Interviewer: The target is Spore-associated protein A: MNAVRRRAASTAAALALTAAATLAATGTAEAAVGPSVCGAGYNVVETANIGSVGKLYLTWNASTGKNCAVTIRNAPGPAVWMEVWVTRLDTGAGDVDNGDYTQYAGPVYINGRGTCIAFGGTIGNVSVTRGPGHCG

The starting nanobody, numbered sequentially along its chain, is: QWQLVESGGGLVQAGGSLRLSCTASGFTDEIFHWAWYRQTAGNEREWVAFIDSYGDADYAKSVKGRFTISRDNAKNTVYLQMNSLKPEDTAVYYCATWVLGSRHSLTQHWGQGTPVTVSS

Predicted complex (target, then binder):
Amino acid sequence: MNAVRRRAASTAAALALTAAATLAATGTAEAAVGPSVCGAGYNVVETANIGSVGKLYLTWNASTGKNCAVTIRNAPGPAVWMEVWVTRLDTGAGDVDNGDYTQYAGPVYINGRGTCIAFGGTIGNVSVTRGPGHCG
Amino acid sequence: QWQLVESGGGLVQAGGSLRLSCTASGFTDEIFHWAWYRQTAGNEREWVAFIDSYGDADYAKSVKGRFTISRDNAKNTVYLQMNSLKPEDTAVYYCATWVLGSRHSLTQHWGQGTPVTVSS
Repeated sequence: MNAVRRRAASTAAALALTAAATLAATGTAEAAVGPSVCGAGYNVVETANIGSVGKLYLTWNASTGKNCAVTIRNAPGPAVWMEVWVTRLDTGAGDVDNGDYTQYAGPVYINGRGTCIAFGGTIGNVSVTRGPGHCG
Repeated sequence: QWQLVESGGGLVQAGGSLRLSCTASGFTDEIFHWAWYRQTAGNEREWVAFIDSYGDADYAKSVKGRFTISRDNAKNTVYLQMNSLKPEDTAVYYCATWVLGSRHSLTQHWGQGTPVTVSS
């Protein structure tokens, strides 16, 4: 893992621990962490697998004109390096979240109105990148 | 203070190959992503290929299967291997990099471009 990318730990651990503890105790399904962490009005427009260990989501909110991306593990567990990023291809502006997380990285946001978006995500040493799309 | 310098452009016949290089120097912040863009006269720059900090890449449809982007982080260098070149690949090719600043923001920086001409 690239040492220069190690930053402070994410606050997401508190949410993941609560969900993981509940799931382990009962075996019943609980609301899984999903792309709804982007917030109300953000609808999924692309999903990509990060190998077999998680998924990368890109969402769009027509009211705000923003895209939001999140990287989510298929199963929560001990903290591992995770990352999500999104960038505009017209200006090169972008947003990144990374750290040692138990369940997800992000959300990250960018004004995507009128531009094409690239985005990517990483869990451990496995990553995925998607080039320009969603140009609206 | 910082520089991005492209090299490897030139004149080649259709069906031929070229390898472009772009080397960064003078950046104080971490180099995160690289991309290649190209531009024909009178048109907007178009994205060609993108590579993230882990080496995962994506390509424009028009070049997928023919072009390969790669990076050498120790040399702060990105490459574009262009095979099976067509006259429509004629353009000025620009490298771009994103650097990761404070508060995890990305800013993009451009090279000056290297011309590629593919003759029929």

Designer: Every structure and binding outcome here is a computed prediction, and none is a measurement.

Interviewer: The first round changes the binder's phenylalanine 32 to leucine, phenylalanine 50 to tyrosine and tyrosine 54 to threonine. Does that weaken or strengthen the association?

Designer: It is predicted to weaken it. In the parent sequence, the best design so far, Phe32 and Phe50 both lie against target Trp85, while Tyr54 hydrogen-bonds to target Trp81. The variant has no reliable placement, and the three effects can't be separated.

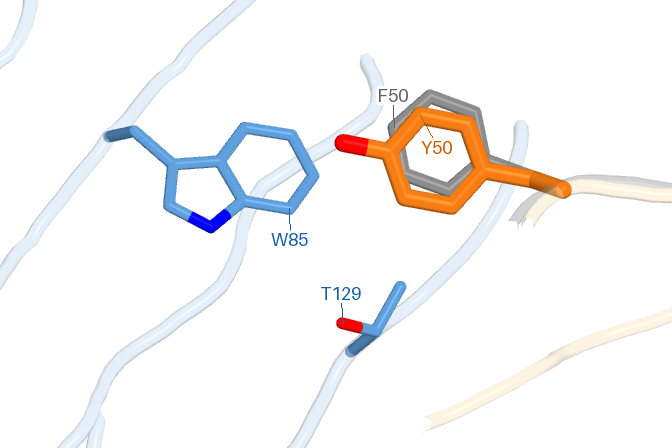
Phenylalanine 50 to tyrosine, overlaid on the parent's pose, with the old side chain gray, the new one orange and target Trp85 and Thr129 blue. In every panel, a dashed line is a polar contact in that particular model; some don't hold up in repeat predictions, and the text doesn't count them.

Interviewer: Would tyrosine 54 to phenylalanine alone be worth keeping?

Designer: No, predicted binding declines. This CDR2 tyrosine rests against target Glu83, Thr122 and Ser127. Phenylalanine keeps the ring but lacks the hydroxyl, so losing the bond to target Trp81 is a plausible cause, though the new pose is too uncertain to confirm it.

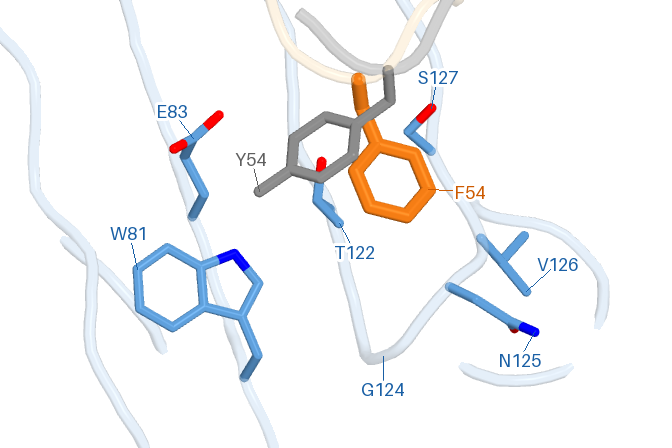
Tyrosine 54 to phenylalanine, with target Trp81, Glu83, Thr122 and Ser127.

Interviewer: How does phenylalanine 50 to glycine, with serine 105 to aspartate, fare against the parent sequence?

Designer: It fares worse in the prediction, with no dependable pose. Glycine removes the ring that covers target Trp85 and Thr129, while aspartate adds charge where the binder only grazes target Gly94. Lost packing seems likely to matter, but neither edit is isolated.

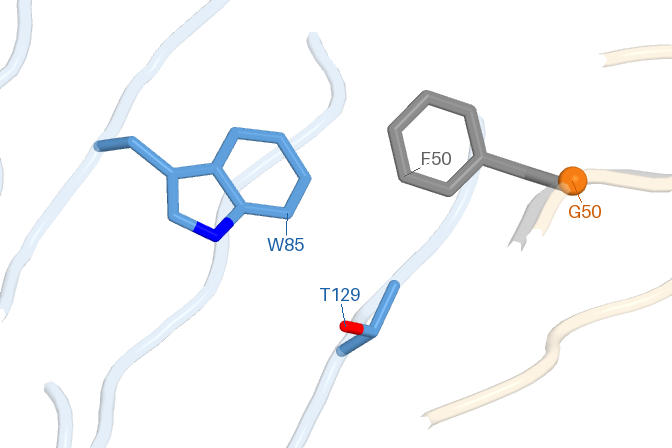
Phenylalanine 50 to glycine, overlaid on the parent's pose beside target Trp85 and Thr129.

Interviewer: Does leucine 106 to arginine loosen or tighten the association?

Designer: It loosens it, as modelled. Leu106 in CDR3 pairs its backbone with that of target Gly94 and sits against target Val96. A long, charged side chain probably suits that nonpolar spot poorly, although where the arginine settles is unclear.

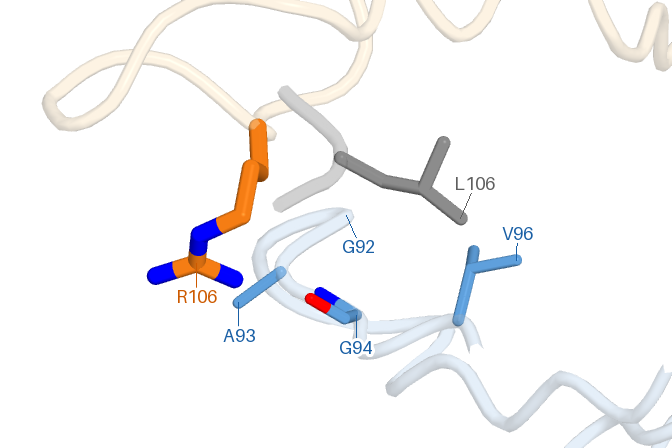
Leucine 106 to arginine, overlaid on the parent's pose near target Gly94 and Val96.

Interviewer: Would tryptophan 98 to lysine, serine 105 to asparagine and leucine 106 to serine be worth adopting together?

Designer: No, computed binding declines. The binder's Trp98 hydrogen-bonds to target Thr87 and the Gly92 backbone, and leans on target Leu89. Making both it and Leu106 polar may strip useful hydrophobic surface from CDR3, but no trustworthy pose emerges to show that.

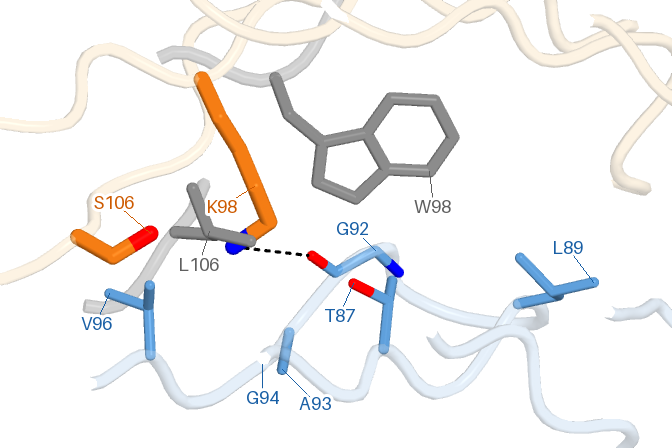
Tryptophan 98 to lysine and leucine 106 to serine, with target Thr87, Leu89, Gly92 and Val96.

Interviewer: How does the binder fare with tyrosine 54 to threonine, leucine 100 to tyrosine and leucine 106 to phenylalanine?

Designer: Worse, by prediction. Both leucines touch target Val96, where aromatic rings might fit less easily, and threonine can't reach as far as Tyr54. The variant's contacts are unresolved, so these remain guesses.

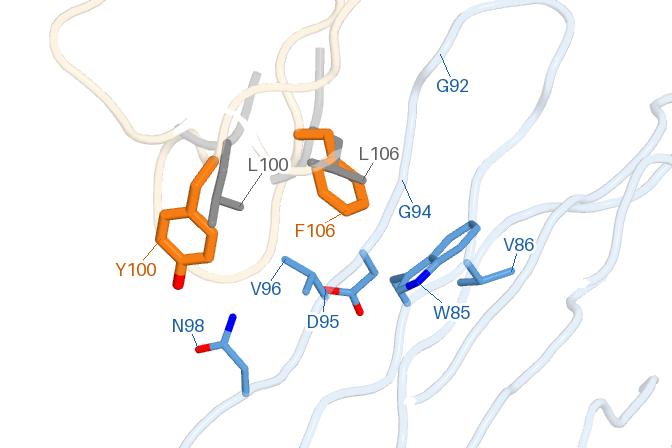
Leucine 106 to phenylalanine and leucine 100 to tyrosine, with target Trp85, Gly94 and Val96.

Interviewer: Does phenylalanine 32 to valine weaken or strengthen binding?

Designer: It weakens predicted binding. This CDR1 ring spans target Glu83, Trp85 and Val96. Valine is also hydrophobic but presumably too short to bridge them, and the variant can't be placed with confidence. The starting design is still the parent sequence.

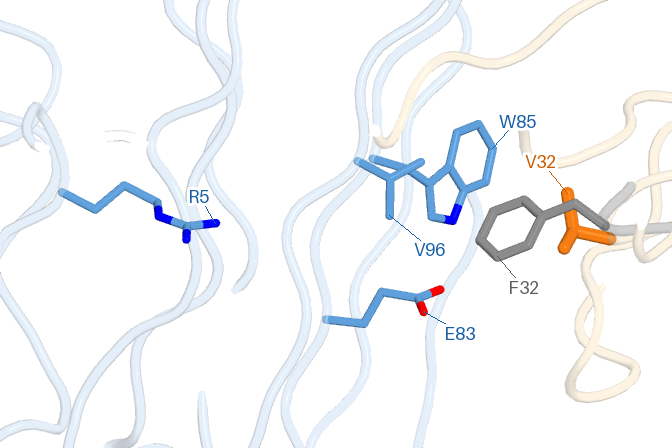
Phenylalanine 32 to valine, with target Glu83, Trp85 and Val96.

Interviewer: Would serine 53 to lysine and serine 105 to arginine be worth keeping?

Designer: Yes, predicted binding improves, and both enter the parent sequence. Ser53 in CDR2 hardly reaches target Glu83, whereas the longer, positive lysine forms a salt bridge with it. Binder Tyr54 gains a hydrogen bond to that glutamate too, while Asp56 loses its packing against target Ser127. Arg105, like the serine, only brushes target Gly94. The salt bridge is the likelier explanation, though the edits aren't separated.

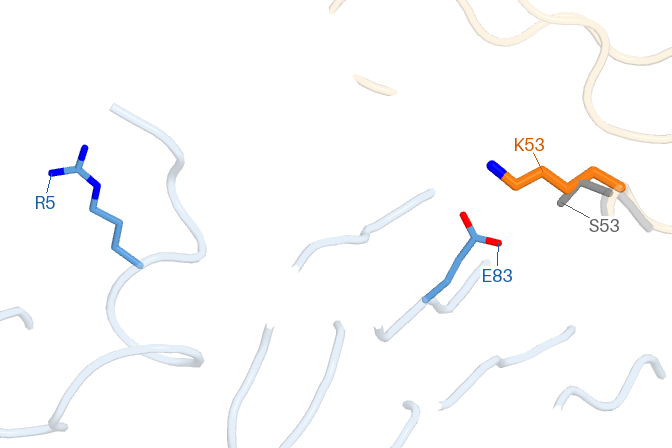
Serine 53 to lysine, with target Arg5 and Glu83.

Interviewer: How do lysine 53 to alanine, tryptophan 98 to tyrosine and leucine 100 to methionine compare with that new parent?

Designer: They are predicted to fare far worse. Alanine cannot make the salt bridge to target Glu83, and the other edits alter side chains that meet target Thr87, Leu89 and Val96. Without a credible pose, the loss can't be apportioned.

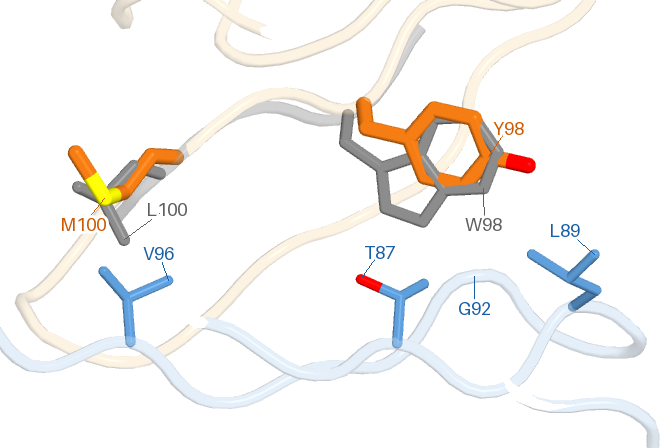
Tryptophan 98 to tyrosine and leucine 100 to methionine, with target Thr87, Leu89, Gly92 and Val96.

Interviewer: Does lysine 53 to glycine, with leucine 106 to arginine, weaken or strengthen the association?

Designer: It greatly weakens the modelled association and leaves the pose uncertain. Arginine beside target Val96 is already unfavorable alone, and giving up the charge pair with target Glu83 probably compounds it.

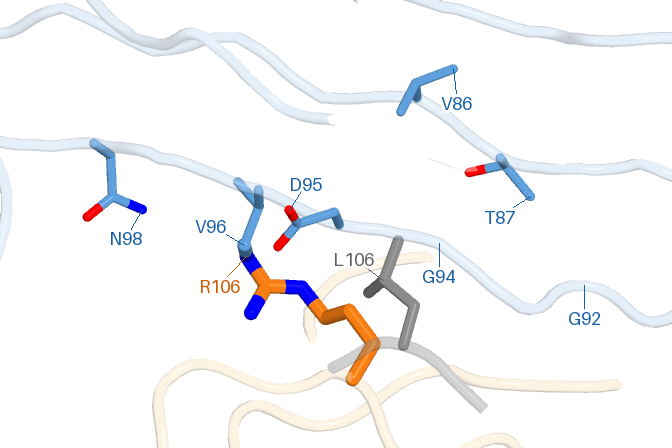
Leucine 106 to arginine, with target Thr87, Gly94, Asp95 and Val96.

Interviewer: Would phenylalanine 32 to tyrosine and aspartate 58 to threonine be worth adopting?

Designer: Not especially; predicted binding barely changes, so the parent sequence stays. Tyr32 adds hydrogen bonds to target Glu83 and Asn98 but no longer rests on Trp85. Thr58 keeps the aspartate's bond to the backbone of target Gly131 while losing the packing there. The gains and losses may cancel.

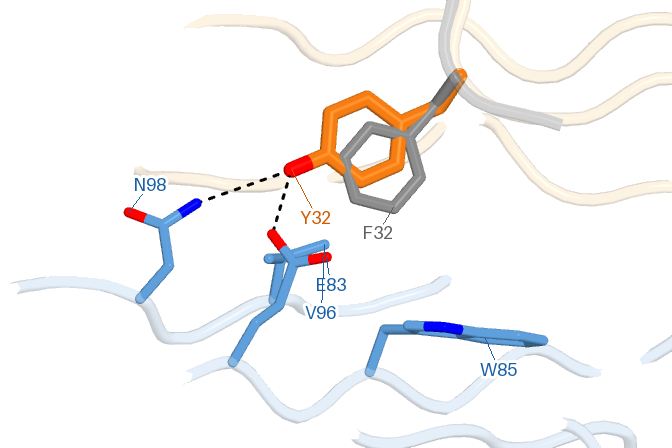
Phenylalanine 32 to tyrosine, with target Glu83, Trp85, Val96 and Asn98.

Interviewer: How does a round of histidine 33 to glutamine, leucine 106 to asparagine and glutamine 108 to leucine fare?

Designer: Far worse, as computed. In the parent, His33 meets target Trp85, Leu106 meets target Gly94 and Val96, and Gln108 meets target Gly92. The new contacts can't be assigned, though a cost from polar asparagine would fit the other replacements of Leu106.

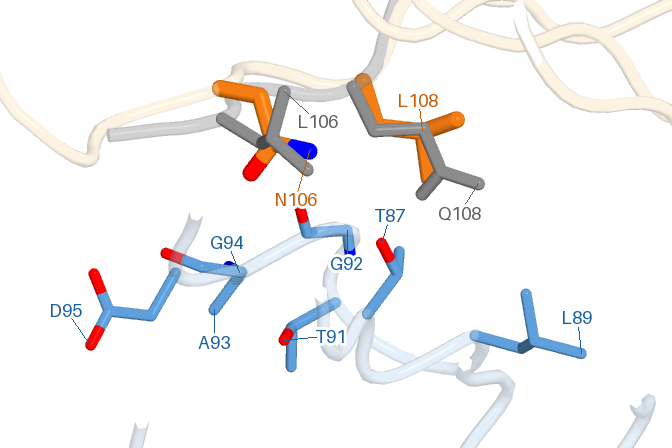
Leucine 106 to asparagine and glutamine 108 to leucine, with target Gly92, Ala93 and Gly94.

Interviewer: Does aspartate 58 to leucine weaken or strengthen binding?

Designer: It strengthens predicted binding greatly and joins the parent sequence. This CDR2 position gives up its hydrogen bond to the backbone of target Gly131 and instead lies along target Thr129, Arg130 and Gly131. Binder Phe50 also trades contact with target Thr129 for Leu89. Burying a carboxylate means stripping away its water, so leucine plausibly offers broader packing at less cost.

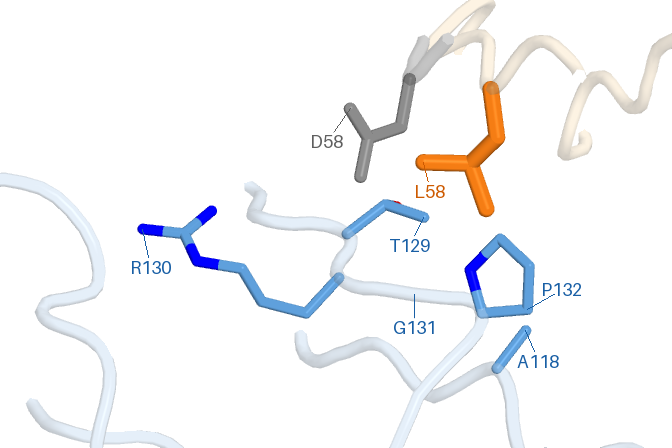
Aspartate 58 to leucine, with target Thr129, Arg130 and Gly131.

Interviewer: Would histidine 33 to arginine, aspartate 52 to glutamate and leucine 58 to methionine be worth keeping?

Designer: No, expected binding declines. Arg33 leaves target Trp85 to bond with Thr87. Glu52 touches that tryptophan but loses the aspartate's hydrogen bond to target Thr129. Met58 shifts from target Thr129 and Arg130 toward Ala118 and Pro132. New hydrogen bonds elsewhere, including binder Asp56 to target Thr129, apparently fail to compensate.

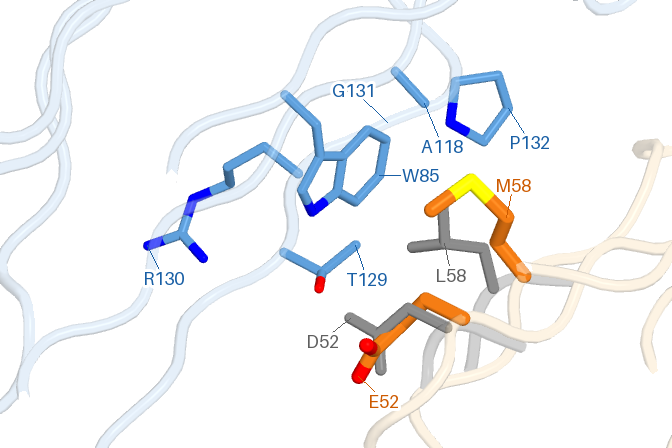
Leucine 58 to methionine and aspartate 52 to glutamate, with target Trp85, Ala118, Thr129 and Pro132.

Interviewer: How do histidine 33 to tryptophan, leucine 58 to histidine and histidine 104 to leucine fare?

Designer: Far worse in the prediction. Trp33 keeps target Trp85 and adds Thr87, while His58 bonds to the backbone of target Gly131 but loses Arg130. Leu104 touches target Asp97, and the backbone bond between position 104 and target Val96 disappears. That lost pairing or the more polar residue at 58 could be responsible.

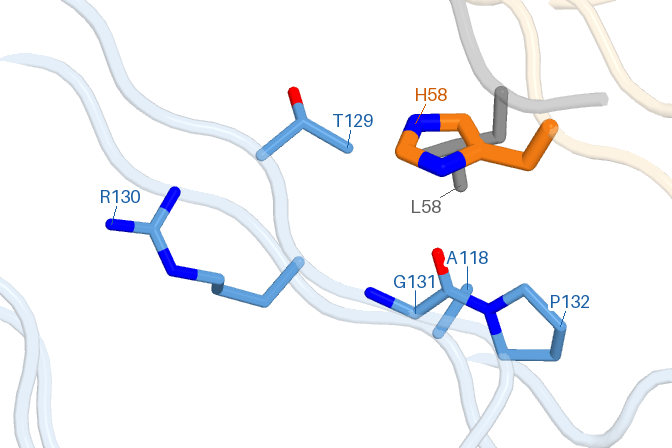
Leucine 58 to histidine, with target Thr129, Arg130, Gly131 and Pro132.

Interviewer: Do tryptophan 98 to phenylalanine, histidine 104 to arginine and threonine 107 to glycine weaken or strengthen the association?

Designer: They strengthen it, as modelled, and all three are carried forward. Their own contacts don't explain why. Phe98 retains only the packing against target Gly92, and Arg104 keeps the backbone bond to target Val96 but sits near the like charge of target Arg5. Position 107 has no lasting contact before or after.

Elsewhere, framework Tyr37 gains a bond to the backbone of target Gly92 and binder Gln108 reaches target Ala93, while bonds to target Trp81 and Ser127 are lost. Perhaps a smaller ring and a flexible glycine let CDR3 settle differently.

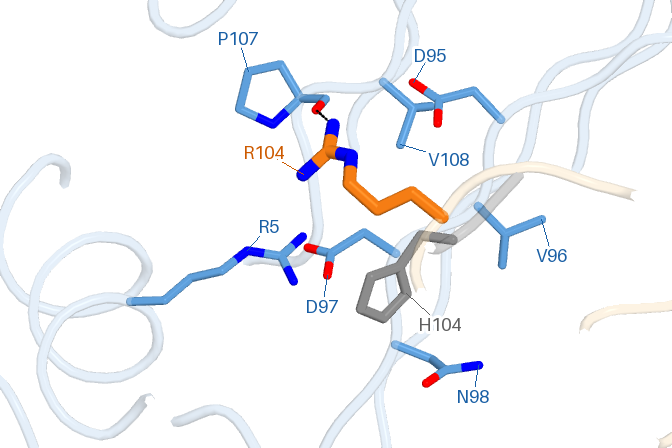
Histidine 104 to arginine, with target Arg5, Val96 and Asp97.

Interviewer: Would tyrosine 59 to leucine, leucine 100 to phenylalanine and arginine 104 to glycine be worth adopting?

Designer: No, predicted binding falls sharply, and the contacts offer little explanation. Leu59 still skims target Pro132, Phe100 still meets target Val96, and Gly104 preserves the backbone bond. Binder Tyr54 does lose its packing against target Thr122. Glycine might make the loop too mobile here, but that is speculation.

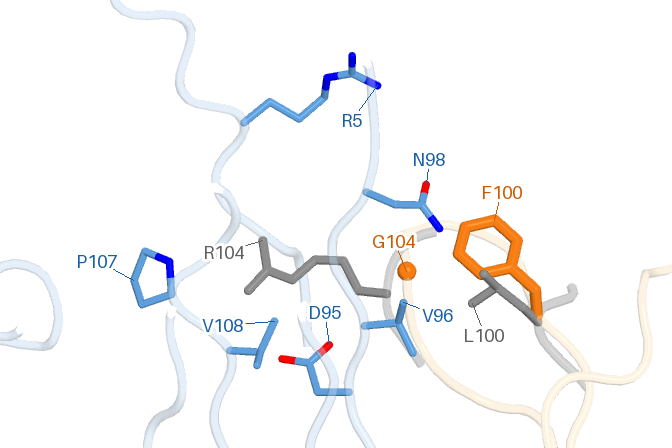
Arginine 104 to glycine and leucine 100 to phenylalanine, with target Arg5, Val96 and Asn98.

Interviewer: How does the binder fare with tyrosine 54 to phenylalanine, leucine 100 to proline and leucine 106 to tyrosine?

Designer: Far worse, by prediction. Phe54 loses the hydrogen bond and packing with target Thr122, and Pro100 loses touch with target Val96. Tyr106 adds bonds to target Thr87 and the Val86 backbone, and lies along target Ala93 through Val96. Those gains seem outweighed, perhaps by the missing hydroxyl at 54 and proline's constraint on the loop.

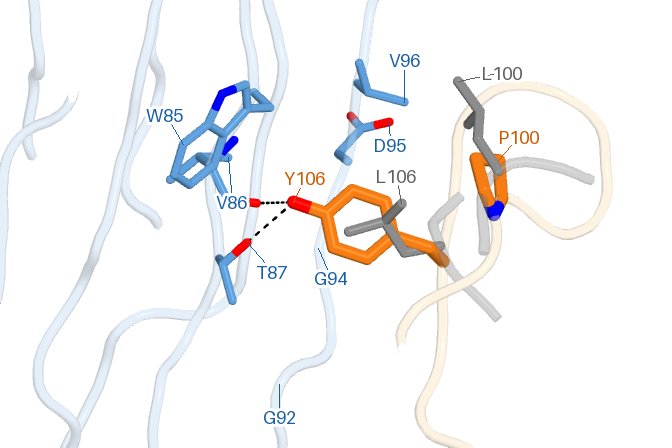
Leucine 106 to tyrosine and leucine 100 to proline, with target Val86, Thr87, Gly94 and Val96.

Interviewer: Which design comes out best overall?

Designer: The one carrying Lys53, Leu58, Phe98, Arg104, Arg105 and Gly107. It has a confidently modelled interface and is predicted to bind far better than the start: QWQLVESGGGLVQAGGSLRLSCTASGFTDEIFHWAWYRQTAGNEREWVAFIDKYGDALYAKSVKGRFTISRDNAKNTVYLQMNSLKPEDTAVYYCATFVLGSRRRLGQHWGQGTPVTVSS

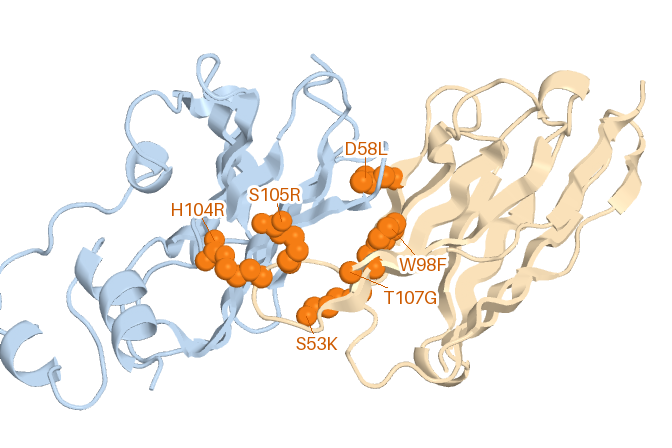
The final complex, with the target pale blue, the binder pale orange and side chains that differ from the start as orange spheres.

Interviewer: What does this target want from a binder?

Designer: The predictions most clearly favor leucine at binder position 58, against target Thr129 through Gly131. They also favor a tyrosine at 54 with its hydroxyl near target Thr122 and, less certainly, a positive side chain at 53 facing target Glu83. Around target Trp85, they favor the binder's rings at 32, 33 and 50, though only position 32 is examined alone.

In CDR3, they favor backbone pairing from positions 104 and 106 to target Val96 and Gly94, with leucines at 100 and 106 covering that valine. Position 98 can be phenylalanine, at least alongside Arg104 and Gly107.

They argue against shrinking Phe32, removing the hydroxyl of Tyr54 or putting arginine at 106. Every variant replacing Leu100 or Leu106 is predicted to bind less well, usually with other edits present, and even added hydrogen bonds need not make up for lost packing.